An antibody Fv against a Bacteroidales TPM domain

A phenylalanine on a β-strand sits at the heart of this site, offering a binder both its ring and its backbone, with two arginines just before it and helices on either side. The target is a TPM domain-containing protein from Bacteroidales, possibly just one domain of it, and the binder is an antibody Fv. Every structure and binding outcome here is computed, and nothing has been measured.

Target sequence: MEAKSFLSVEECRNVIDAIAEAENNCSGEIRVNIANNAGENVMESAVNVFYSLGMDKTLRKNGVLFFIASEDRRFAVIGDEGINNVVPENFWNDVCALMIEYFKKEEFGAGLVAGIQKCGEKLAEFFPPVDNDIDELPNEIAYEDAK

Starting Fv: VH: QVQLPESGPRLVKPSETLSLTCSVSGESINNRDYQWTWIRQHPGKGLEWIGNILNKEKPYYSPSLKTRLTISIDTSKNQFYLRLNSATAADTAVYYCARLRSRFGFTYAFDDDRNVWGQGTTVTVSS VL: DIVMTQSPLSLPVTPGEPASISCRSSQSLSSRFGPANLDWYLQKPGQSPQLLIYLTAVRASGVPDRFSGSGSGTYFTLKISRVEAEDVGVYYCMQSSLEQITFGQGTKVEIK

Modelled complex:
Amino acid sequence: MEAKSFLSVEECRNVIDAIAEAENNCSGEIRVNIANNAGENVMESAVNVFYSLGMDKTLRKNGVLFFIASEDRRFAVIGDEGINNVVPENFWNDVCALMIEYFKKEEFGAGLVAGIQKCGEKLAEFFPPVDNDIDELPNEIAYEDAK
Amino acid sequence: QVQLPESGPRLVKPSETLSLTCSVSGESINNRDYQWTWIRQHPGKGLEWIGNILNKEKPYYSPSLKTRLTISIDTSKNQFYLRLNSATAADTAVYYCARLRSRFGFTYAFDDDRNVWGQGTTVTVSS
Amino acid sequence: DIVMTQSPLSLPVTPGEPASISCRSSQSLSSRFGPANLDWYLQKPGQSPQLLIYLTAVRASGVPDRFSGSGSGTYFTLKISRVEAEDVGVYYCMQSSLEQITFGQGTKVEIK
């Protein structure tokens, strides 16, 4: 399935709204990137996109990237050091396991929303909003392909 | 669905070459993010990794077998191969081929991303 | 060389009770961005190994939710919340986070 048609218009809206809601309740940054293919290695591609989107430049190192390779039917969820230092050992696996239950049913938008909400709850716990907190990154879905 | 039958001689004489073929069906062996792997299990013992090919470029071999071992792949036949030179009775085992996820992939599939194993073939090395 | 050490090596169980198996690596399997590539297999008598858990904690398709995995770094655990008679066999952990793939020695689970 091609990256730009992976989510319906309604699903895209729901995902963007979930990002906005999660970021409204925390000082962290959440991005979704949908690529057609992940190249040779999905995690390496996700890390490369993380840096190309500038997600390493958050003040508290609390960016979270949802990386989807739509044609390869694989994904990764990665968080920077700030969030990794405070989450439980199994947190990322728990987020991904939740998302897989939706993805198995072809419910891709709902799966992303569920994952974003779970990350948002944890971000709100450890990185609550501060006065004059400003969204550092766009909430729009990115479509950068692996190189 | 993906299947990985092993084939080759079930009896090998000492000093000869143990040669096995894994035939991949249900998907292309060119598929990304997989290690095409040989594993063996001696009678009554645990699982032992023999070696693999990652992305069809460079094989990795168990240090204990490296000097006798060749793993290769033929994408046009959708097969990969094990050759173990100078066989001894200590090489008697059940041999499995497997499709394993890449060591570089801290990733999740949308659906079934299970490692897939062949049914195993017993190879006996004796005169 | 990396060593994967399982404990216990033999685990007699009573059906209906919980069970726990640990796997310790001689090197950290940690990553900045992701979980360890640590799998659990069950080999039932006369069968090839069957995947139960991958990437430390993800249940493979068709695996009952009584199976769960956890861990990070050098220490990993497989738990069975209520053991059933069909759960007998040898359980192996396997790491593939490093260049070499390494199996634990196996844990034989039997009904008491």
């Amino acid at each position: 399935m091609e990256a730009k048609s992976f989510l319906s218009v309604e699903e895209c809206r729901n995902v963007i709204d979930a990002i906005a809601e999660a970021e409204n309740n925390c000082s962290g940054e959440i991005r979704v990137n949908i690529a057609n293919n992940a190249g040779e290695n999905v995690m390496e591609s996700a890390v490369n996109v993380f840096y190309s989107l500038g997600m390493d430049k958050t003040l508290r190192k609390n960016g979270v990237l949802f990386f989807i390779a739509s044609e390869d039917r694989r994904f990764a969820v990665i968080g920077d050091e700030g969030i990794n230092n405070v989450v439980p050992e199994n947190f990322w696996n728990d987020v991904c396991a939740l998302m897989i239950e939706y993805f198995k049913k072809e419910e891709f938008g709902a799966g992303l929303v569920a994952g974003i909400q779970k990350c948002g709850e944890k971000l709100a716990e450890f990185f609550p909003p501060v006065d004059n907190d400003i969204d550092e990154l766009p909430n729009e879905i990115a479509y950068e392909d692996a190189k | 669905q993906v299947q990985l039958p092993e084939s080759g001689p079930r009896l090998v004489k000492p000093s000869e070459t143990l040669s096995l073929t894994c035939s991949v069906s249900g998907e292309s062996i060119n598929n990304r993010d997989y290690q095409w792997t040989w594993i063996r299990q001696h009678p009554g013992k645990g699982l032992e990794w023999i070696g693999n090919i990652l992305n069809k470029e460079k094989p990795y071999y168990s240090p204990s077998l490296k000097t006798r071992l060749t793993i290769s792949i033929d994408t046009s036949k959708n097969q990969f191969y094990l050759r173990l030179n100078s066989a001894t009775a200590a090489d008697t085992a059940v041999y499995y081929c497997a499709r394993l996820r890449s060591r570089f992939g801290f990733t999740y599939a949308f659906d079934d991303d299970r490692n897939v194993w062949g049914q195993g073939t017993t190879v006996t090395v004796s005169s | 060389d990396i060593v994967m050490t399982q404990s216990p090596l033999s685990l007699p169980v009573t059906p209906g009770e919980p069970a726990s198996i640990s796997c310790r690596s001689s090197q950290s399997l940690s990553s900045r961005f992701g979980p360890a590539n640590l799998d659990w297999y069950l080999q039932k008598p006369g069968q090839s190994p069957q995947l139960l858990i991958y990437l430390t904690a993800v249940r493979a398709s068709g695996v009952p939710d009584r199976f769960s995995g956890s861990g990070s770094g050098t220490y990993f655990t497989l738990k069975i919340s209520r053991v059933e008679a069909e759960d007998v066999g040898v359980y192996y952990c396997m790491q593939s986070s490093l260049e070499q793939i390494t199996f634990g020695q196996g844990t034989k689970v039997e009904i008491k």

Numbering runs sequentially along each chain, without an antibody scheme. The phenylalanine is target Phe75. In the starting model, CDR-H3 pairs with its strand through the backbones of heavy-chain Tyr108 and Phe110, and the Phe110 ring lies among target Phe6, Ile68, Phe75, Phe103 and Phe108. The light chain reaches the region around target Glu89 and Asn93. A script chooses the substitutions, each time building on the current lead.

The first variant combines heavy-chain Asn31→Phe and Phe106→Gly with light-chain Pro35→Ile. Asn31 has no steady contact, Phe106 rests on target Met43, and Pro35 on target Asn93. With these substitutions, the binder likely ranks above the starting design, and it becomes the current lead. Phe31 stays free, Gly106 grazes target Met43, Phe75 and Ala76, and Ile35 brushes Trp92 and Asn93. Heavy-chain Arg32 loses its salt bridge to target Asp72, while light-chain Phe33 gains contact with target Gly79. Removing a ring may let CDR-H3 settle against the strand, but the three effects cannot be separated.

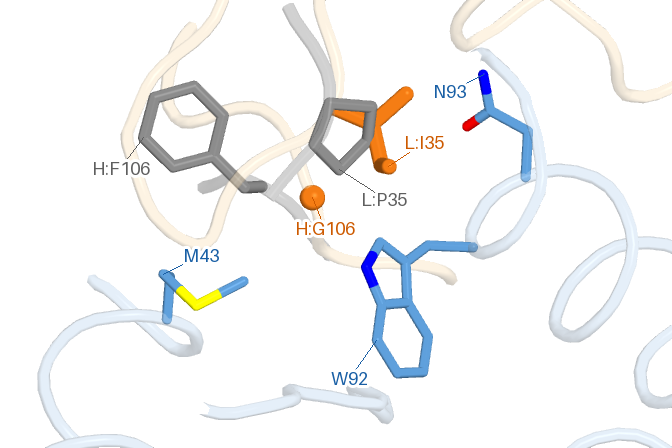
Heavy-chain Phe106→Gly and light-chain Pro35→Ile beside target Met43, Trp92 and Asn93, with old side chains gray, new ones orange and target residues blue. Only one of the repeated predictions is pictured each time, with dashes for its possible hydrogen bonds; a bond that most other predictions lack is treated as absent in the text.

Heavy-chain Asn30→Arg changes a CDR-H1 residue with no steady target contact. Once it is introduced, the predicted interaction strengthens, and it is carried forward. Arg30 finds no partner either. Elsewhere, heavy-chain Asp111 comes against target Lys104 and heavy-chain Thr107 loses a hydrogen bond to target Arg74. A positive charge might suit this acidic target at a distance, but the contacts do not explain the gain.

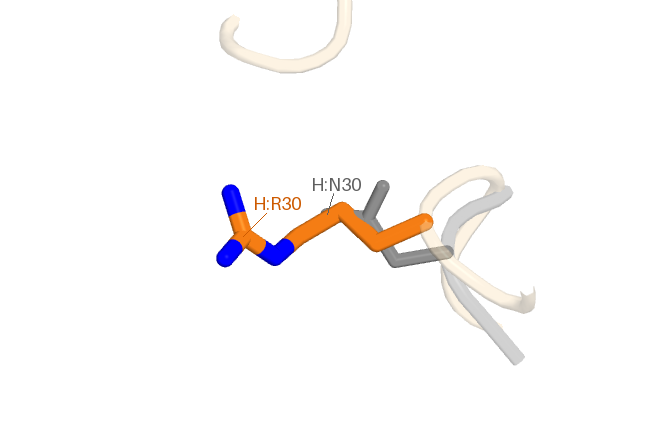
Heavy-chain Asn30→Arg, with the old binder laid onto the new pose and no target residue close enough to draw.

Next come heavy-chain Gly105→His and light-chain Arg32→Pro and Leu55→Trp. Gly105 skims target Met43, and Leu55 skims Asn93. Arg32 forms salt bridges with target Asp80 and Glu81 and hydrogen bonds with Tyr51 and Asn84, though it also lies near Lys61. The computed call is much worse, so the current lead stands. The pose shifts, His105 only grazes target Met43, Trp55 meets Asn93 and Ile100, and Pro32 holds nothing. Losing the arginine's polar network is a plausible cost, though the bulky tryptophan could also displace the Fv.

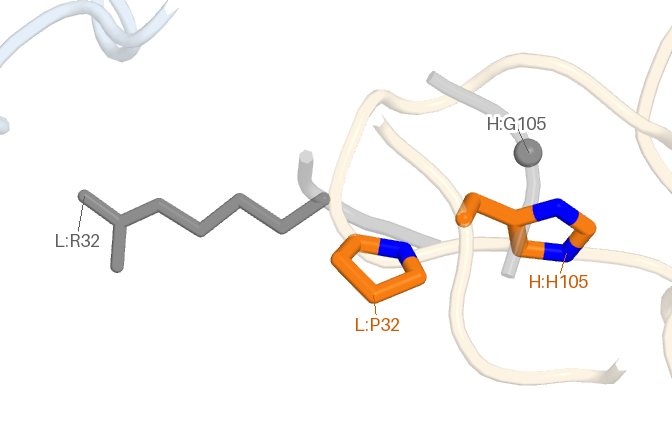
Light-chain Arg32→Pro and heavy-chain Gly105→His, with the old binder laid onto the new pose and no target residue within drawing range.

Heavy-chain Asp111→Thr alters the CDR-H3 residue lying against target Lys104. From what the model says, it likely diminishes binding, and it is dropped. Thr111 makes no steady contact, which suggests that a carboxylate near the lysine is useful in this pose.

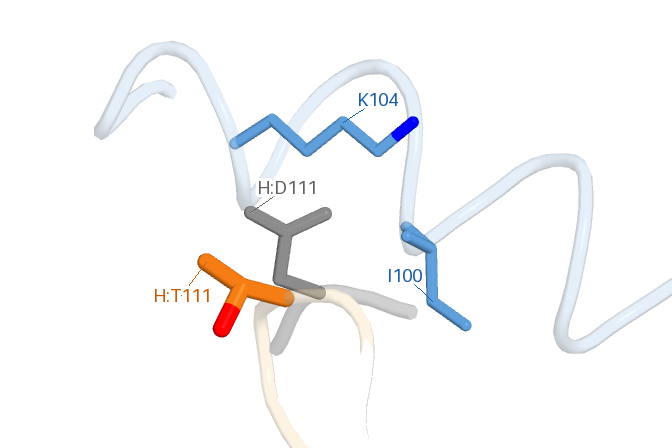
Heavy-chain Asp111→Thr near target Ile100 and Lys104.

The next variant carries heavy-chain Thr107→Tyr and Asp111→Tyr with light-chain Ala57→Phe and Val58→Thr. Thr107 sits against target Val42 and Met43, Asp111 against Lys104 and Val58 against Asn93, while Ala57 just reaches Asn90. All told, this variant is predicted to bind far more weakly and is set aside. The model cannot place it reliably, so there are no new contacts to read. Three added rings may be more than the interface can accommodate.

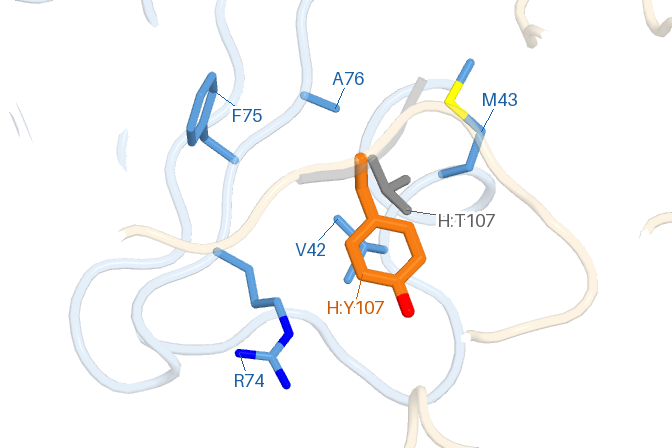
Heavy-chain Thr107→Tyr with target Val42, Met43, Arg74, Phe75 and Ala76.

Heavy-chain Thr107→Val and Tyr108→Leu then arrive with light-chain Phe33→Tyr and Ala36→Ile. Thr107 touches target Val42 and Met43. Tyr108 pairs with the Phe75 backbone, contacts Phe75, Cys96 and Ile100, and hydrogen-bonds to Asn93. Phe33 covers target Val47, Phe50, Tyr51, Ile78 and Gly79, while Ala36 is free. With these four, the binder likely ranks above the current lead, and it takes over.

The pose shifts. Val107 keeps target Val42 and Met43, and Leu108 keeps the backbone pairing and its contacts with Phe75 and Cys96. Tyr33 moves to target Met43, and Ile36 meets Glu89 and Asn93, with a backbone hydrogen bond to the latter. CDR-H1 picks up target Glu40 and Arg74, while heavy-chain Asp111 leaves Lys104. Compact aliphatic side chains probably suit the greasy surface beside the strand, but no single substitution can take the credit.

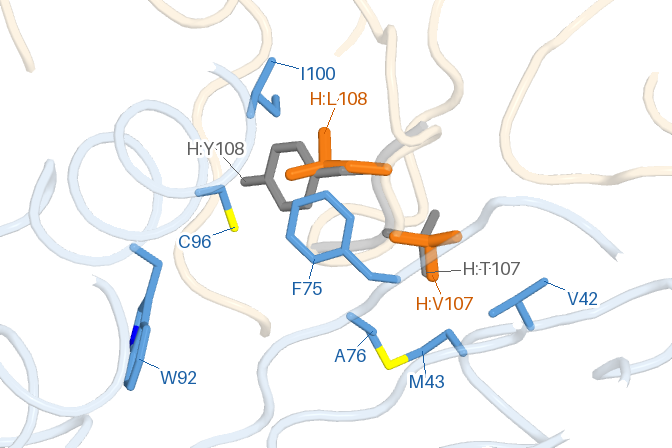
Heavy-chain Tyr108→Leu and Thr107→Val among target Val42, Met43, Phe75, Ala76, Trp92, Cys96 and Ile100.

A light-chain variant combines Tyr33→Met, Ile36→Asn, Tyr54→Phe and Arg59→Trp. Tyr33 rests on target Met43 and Ile36 on Glu89 and Asn93. Tyr54 lightly touches target Ile100 and Lys104, and Arg59 grazes Lys104. Once these are introduced, the predicted interaction weakens sharply, and none is kept. No dependable pose emerges. Disturbing both CDR-L1 contacts at once may be responsible, but that is a guess.

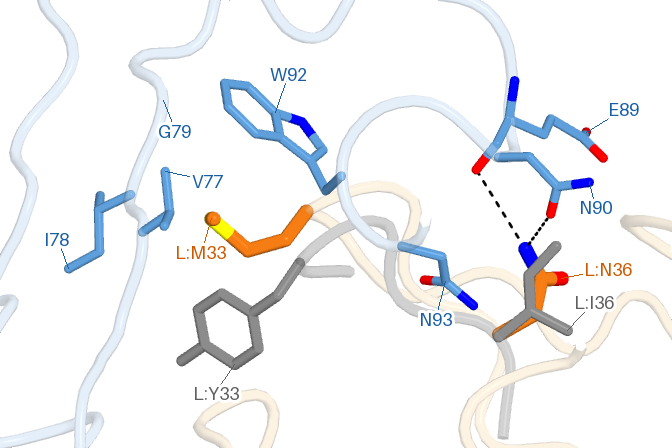
Light-chain Tyr33→Met and Ile36→Asn with target Val77, Ile78, Gly79, Glu89, Asn90, Trp92 and Asn93.

Heavy-chain Gly105→Glu adds a side chain at a CDR-H3 position that now has no steady contact. The computed call is better, and this becomes the current lead. Glu105 merely brushes target Met43. Heavy-chain Glu27 loses its salt bridge to target Arg74, and heavy-chain Arg30 and Arg32 lose a contact and a backbone bond with target Glu40. The contacts do not account for the gain, which may come from a change in the loop's preferred shape.

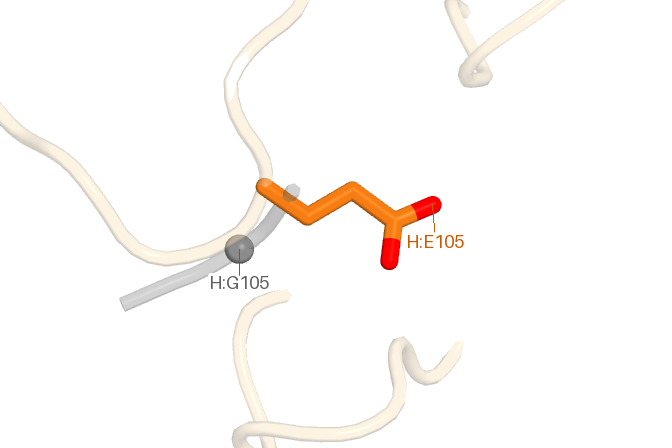
Heavy-chain Gly105→Glu, with no target residue near enough to be drawn.

Light-chain Ile35→Lys replaces a side chain now resting on target Trp92. From what the model says, it likely diminishes binding greatly, and the isoleucine stays. Lys35 lies against target Asn93 and Cys96 instead. Light-chain Ser28, Ile36 and Arg59 lose contacts with target Glu89, Asn93 and Lys104, respectively, despite gains in CDR-H1. The likely trouble is a charge placed on a largely nonpolar patch without a counter-ion.

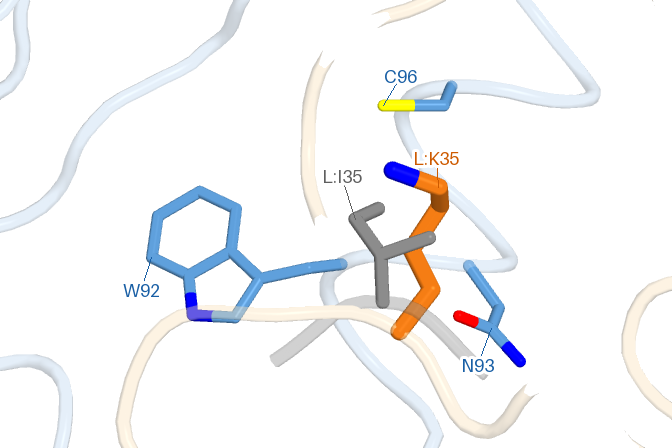
Light-chain Ile35→Lys beside target Trp92, Asn93 and Cys96.

In the heavy chain, Arg32→Ala, Ala109→Leu and Phe110→Met come together. Arg32 hydrogen-bonds to the target Gly39 backbone and touches Glu40, Ala109 lies against Arg74, and Phe110 fills the aromatic pocket. All told, the variant is expected to bind far more weakly and is discarded. Ala32 makes a backbone bond with target Glu40, Leu109 still meets Arg74, and Met110 reaches every residue the ring did. The contacts therefore explain little, though a flexible methionine may fit among aromatic rings less snugly than phenylalanine.

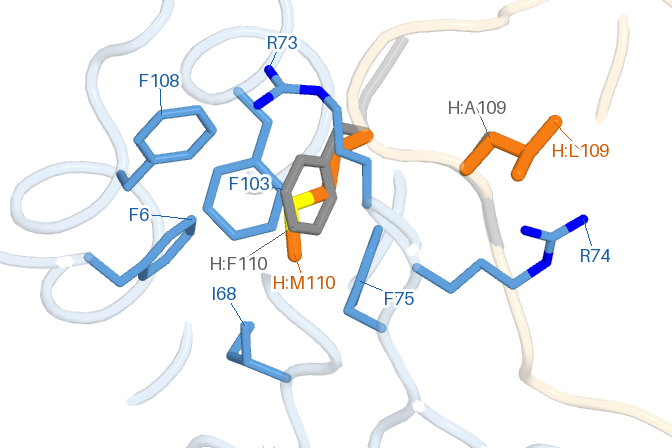
Heavy-chain Phe110→Met and Ala109→Leu with target Phe6, Ile68, Arg73, Arg74, Phe75, Phe103 and Phe108.

Light-chain Ile35→Asp, Tyr54→Ser and Thr56→Asn follow. Ile35 sits on target Trp92, Tyr54 skims Ile100 and Lys104, and Thr56 skims Asn93. With these substitutions, the binder likely ranks far below the current lead, which stays. Its placement is too uncertain to interpret. The result fits a dislike of either charge at position 35, although the aspartate is not tested alone.

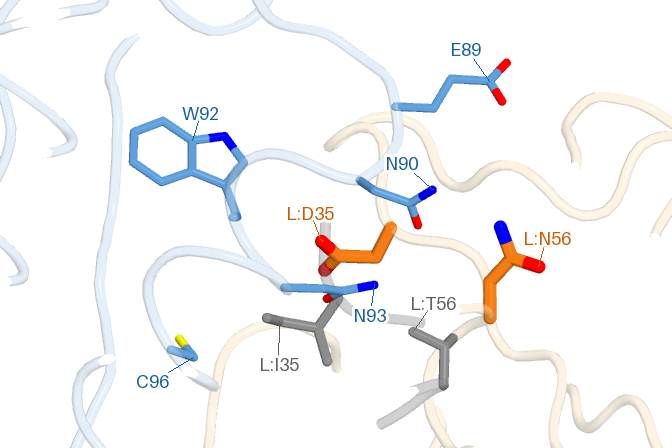
Light-chain Ile35→Asp and Thr56→Asn near target Glu89, Asn90, Trp92, Asn93 and Cys96.

Heavy-chain Ala109→Leu now appears by itself, at the position against target Arg74. Once it is introduced, the modelled interaction weakens, so alanine is retained. Leu109 keeps that contact, but light-chain Ile36 no longer sits against target Asn93. Extra bulk between the two backbone-paired residues may nudge the Fv out of place. The loss is smaller than in the earlier triple, suggesting that heavy-chain Arg32→Ala, Phe110→Met or both added a cost there.

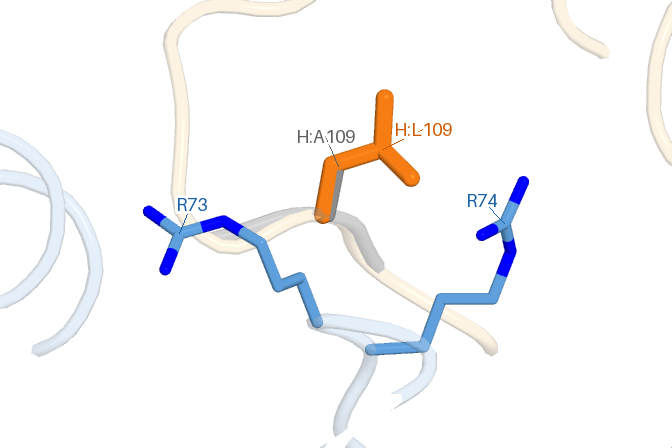
Heavy-chain Ala109→Leu beside target Arg73 and Arg74.

Another variant joins heavy-chain Tyr34→Thr, Gly106→Thr and Phe110→Ile with light-chain Gly34→Pro. Tyr34 grazes target Arg74, Gly106 grazes Met43, Phe75 and Ala76, and Phe110 occupies the pocket. Light-chain Gly34 lies lightly against target Glu89, Trp92 and Asn93. The computed call is much worse, and the current lead holds. Thr34 and Pro34 keep their faint contacts, and Thr106 hydrogen-bonds to the target Val77 backbone, but Ile110 no longer reaches Ile68. Light-chain Ser28 and Tyr33 also let go of target Glu89 and Met43. An underfilled pocket is one reasonable reading, and the loss of two flexible glycines is another.

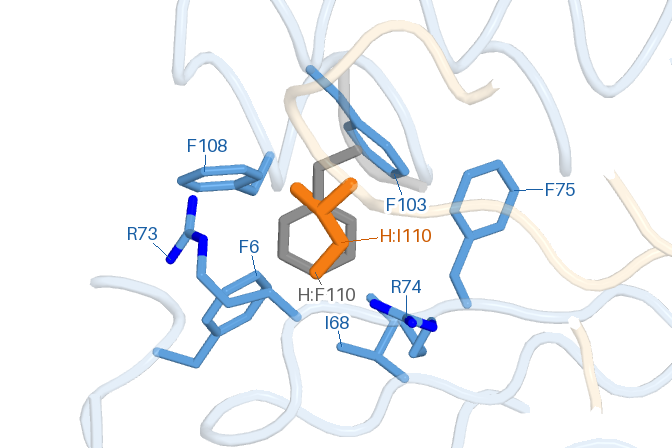
Heavy-chain Phe110→Ile among target Phe6, Ile68, Arg73, Arg74, Phe75, Phe103 and Phe108.

Heavy-chain Val107→Lys and Ala109→Gly are paired with light-chain Ser30→Gly and Tyr33→Asp. Val107 contacts target Val42, Met43 and Arg74, Ala109 contacts Arg74, Ser30 hydrogen-bonds to Glu89, and Tyr33 rests on Met43. From what the model says, the set likely diminishes binding a great deal, and it is not kept. Lys107 retains only target Val42, the two glycines make only glancing contact, and Asp33 moves to Asn84. Both edited residues that covered target Met43 are now charged and have left it, which probably contributes.

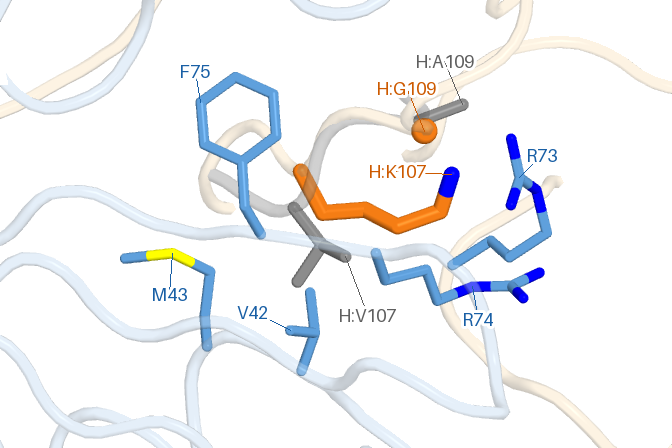
Heavy-chain Val107→Lys and Ala109→Gly with target Val42, Met43, Arg73, Arg74 and Phe75.

Heavy-chain Arg101→Gln removes a CDR-H3 charge that has no steady target partner. All told, the variant is predicted to bind about as well as the current lead, which remains in place. Gln101 just reaches target Arg74, so the position seems peripheral.

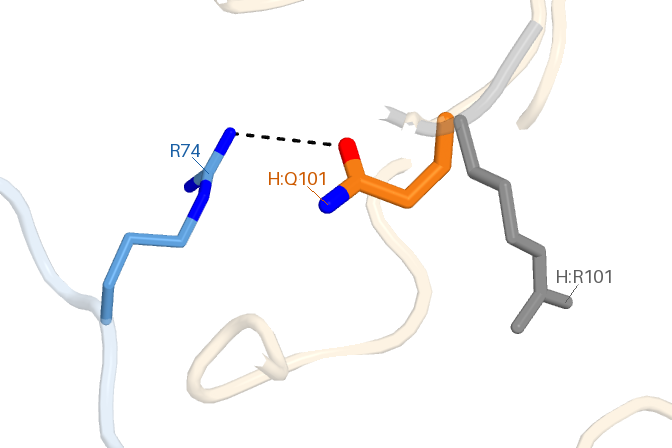
Heavy-chain Arg101→Gln near target Arg74.

Heavy-chain Tyr34→Phe and Phe104→Val come with light-chain Tyr33→Ala and Ile35→Arg. Tyr34 brushes target Arg74 and Phe104 brushes Glu40 and Asn41, while Tyr33 and Ile35 rest on Met43 and Trp92. With these changes, the binder likely ranks far below the current lead, and they are dropped. Phe34 and Val104 make only faint contacts, and Ala33 has no steady one. Arg35 lies against target Trp92 and Asn93 and hydrogen-bonds to the Val77 backbone, but light-chain Ser28 and Leu55 lose their bonds to target Glu89 and Asn93. A charge at position 35 again accompanies a loosened light chain, though losing the Tyr33 ring may matter too.

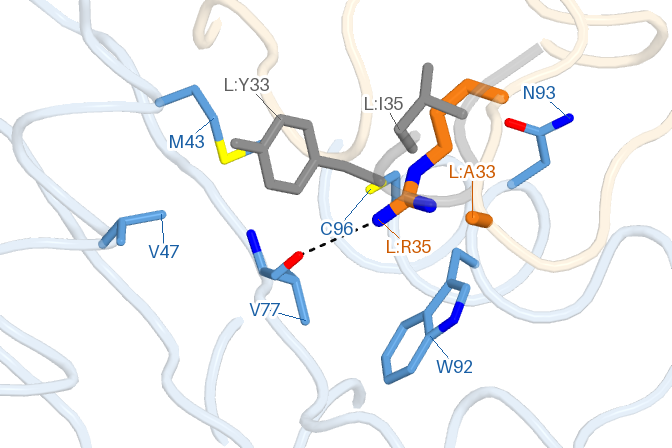
Light-chain Ile35→Arg and Tyr33→Ala with target Met43, Val47, Val77, Trp92, Asn93 and Cys96.

The best design overall is the one completed by heavy-chain Gly105→Glu. It also carries heavy-chain Asn30→Arg, Asn31→Phe, Phe106→Gly, Thr107→Val and Tyr108→Leu, and light-chain Phe33→Tyr, Pro35→Ile and Ala36→Ile. It is predicted to bind far better than the start, with a confidently modelled interface.

Final Fv: VH: QVQLPESGPRLVKPSETLSLTCSVSGESIRFRDYQWTWIRQHPGKGLEWIGNILNKEKPYYSPSLKTRLTISIDTSKNQFYLRLNSATAADTAVYYCARLRSRFEGVLAFDDDRNVWGQGTTVTVSS VL: DIVMTQSPLSLPVTPGEPASISCRSSQSLSSRYGIINLDWYLQKPGQSPQLLIYLTAVRASGVPDRFSGSGSGTYFTLKISRVEAEDVGVYYCMQSSLEQITFGQGTKVEIK

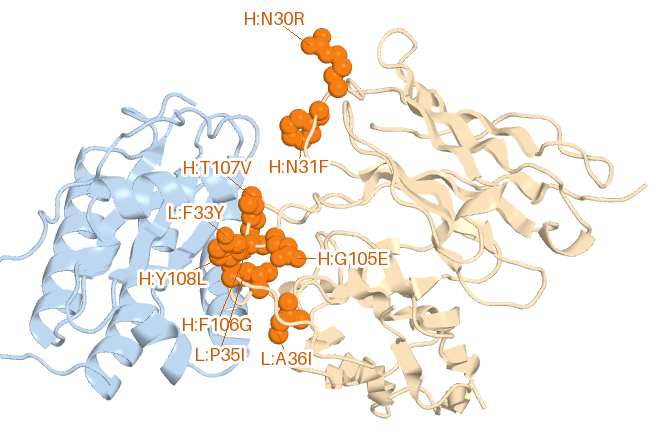
The whole final complex, with the target pale blue, the binder pale orange and side chains that differ from the start as orange spheres.

The predictions favor a CDR-H3 that pairs with the backbone of target Arg73 and Phe75 and carries mostly nonpolar side chains. That means valine at heavy-chain 107 against target Val42 and Met43, leucine at 108 against Phe75 and Cys96, a small alanine at 109, and phenylalanine at 110 in the aromatic pocket, although that ring is never replaced alone. Heavy-chain Asp33 supplies a salt bridge to target Arg74, and heavy-chain Arg30 and Glu105 help for reasons the contacts leave open.

In the light chain, the predictions favor tyrosine at 33 over target Met43 and isoleucines at 35 and 36 against Trp92 and Asn93. Light-chain Ser28 and Ser30 hydrogen-bond to target Glu89, and CDR-L2 adds hydrogen bonds to Asn93 and Lys104. The clearest things to avoid are a charge at light-chain 35 and bulk at heavy-chain 109. Less certainly, avoid shrinking heavy-chain Phe110 or placing charges against target Met43 at heavy-chain 107 and light-chain 33. Extra CDR-H1 contacts are a poor guide, since they appear in several variants predicted to bind much more weakly.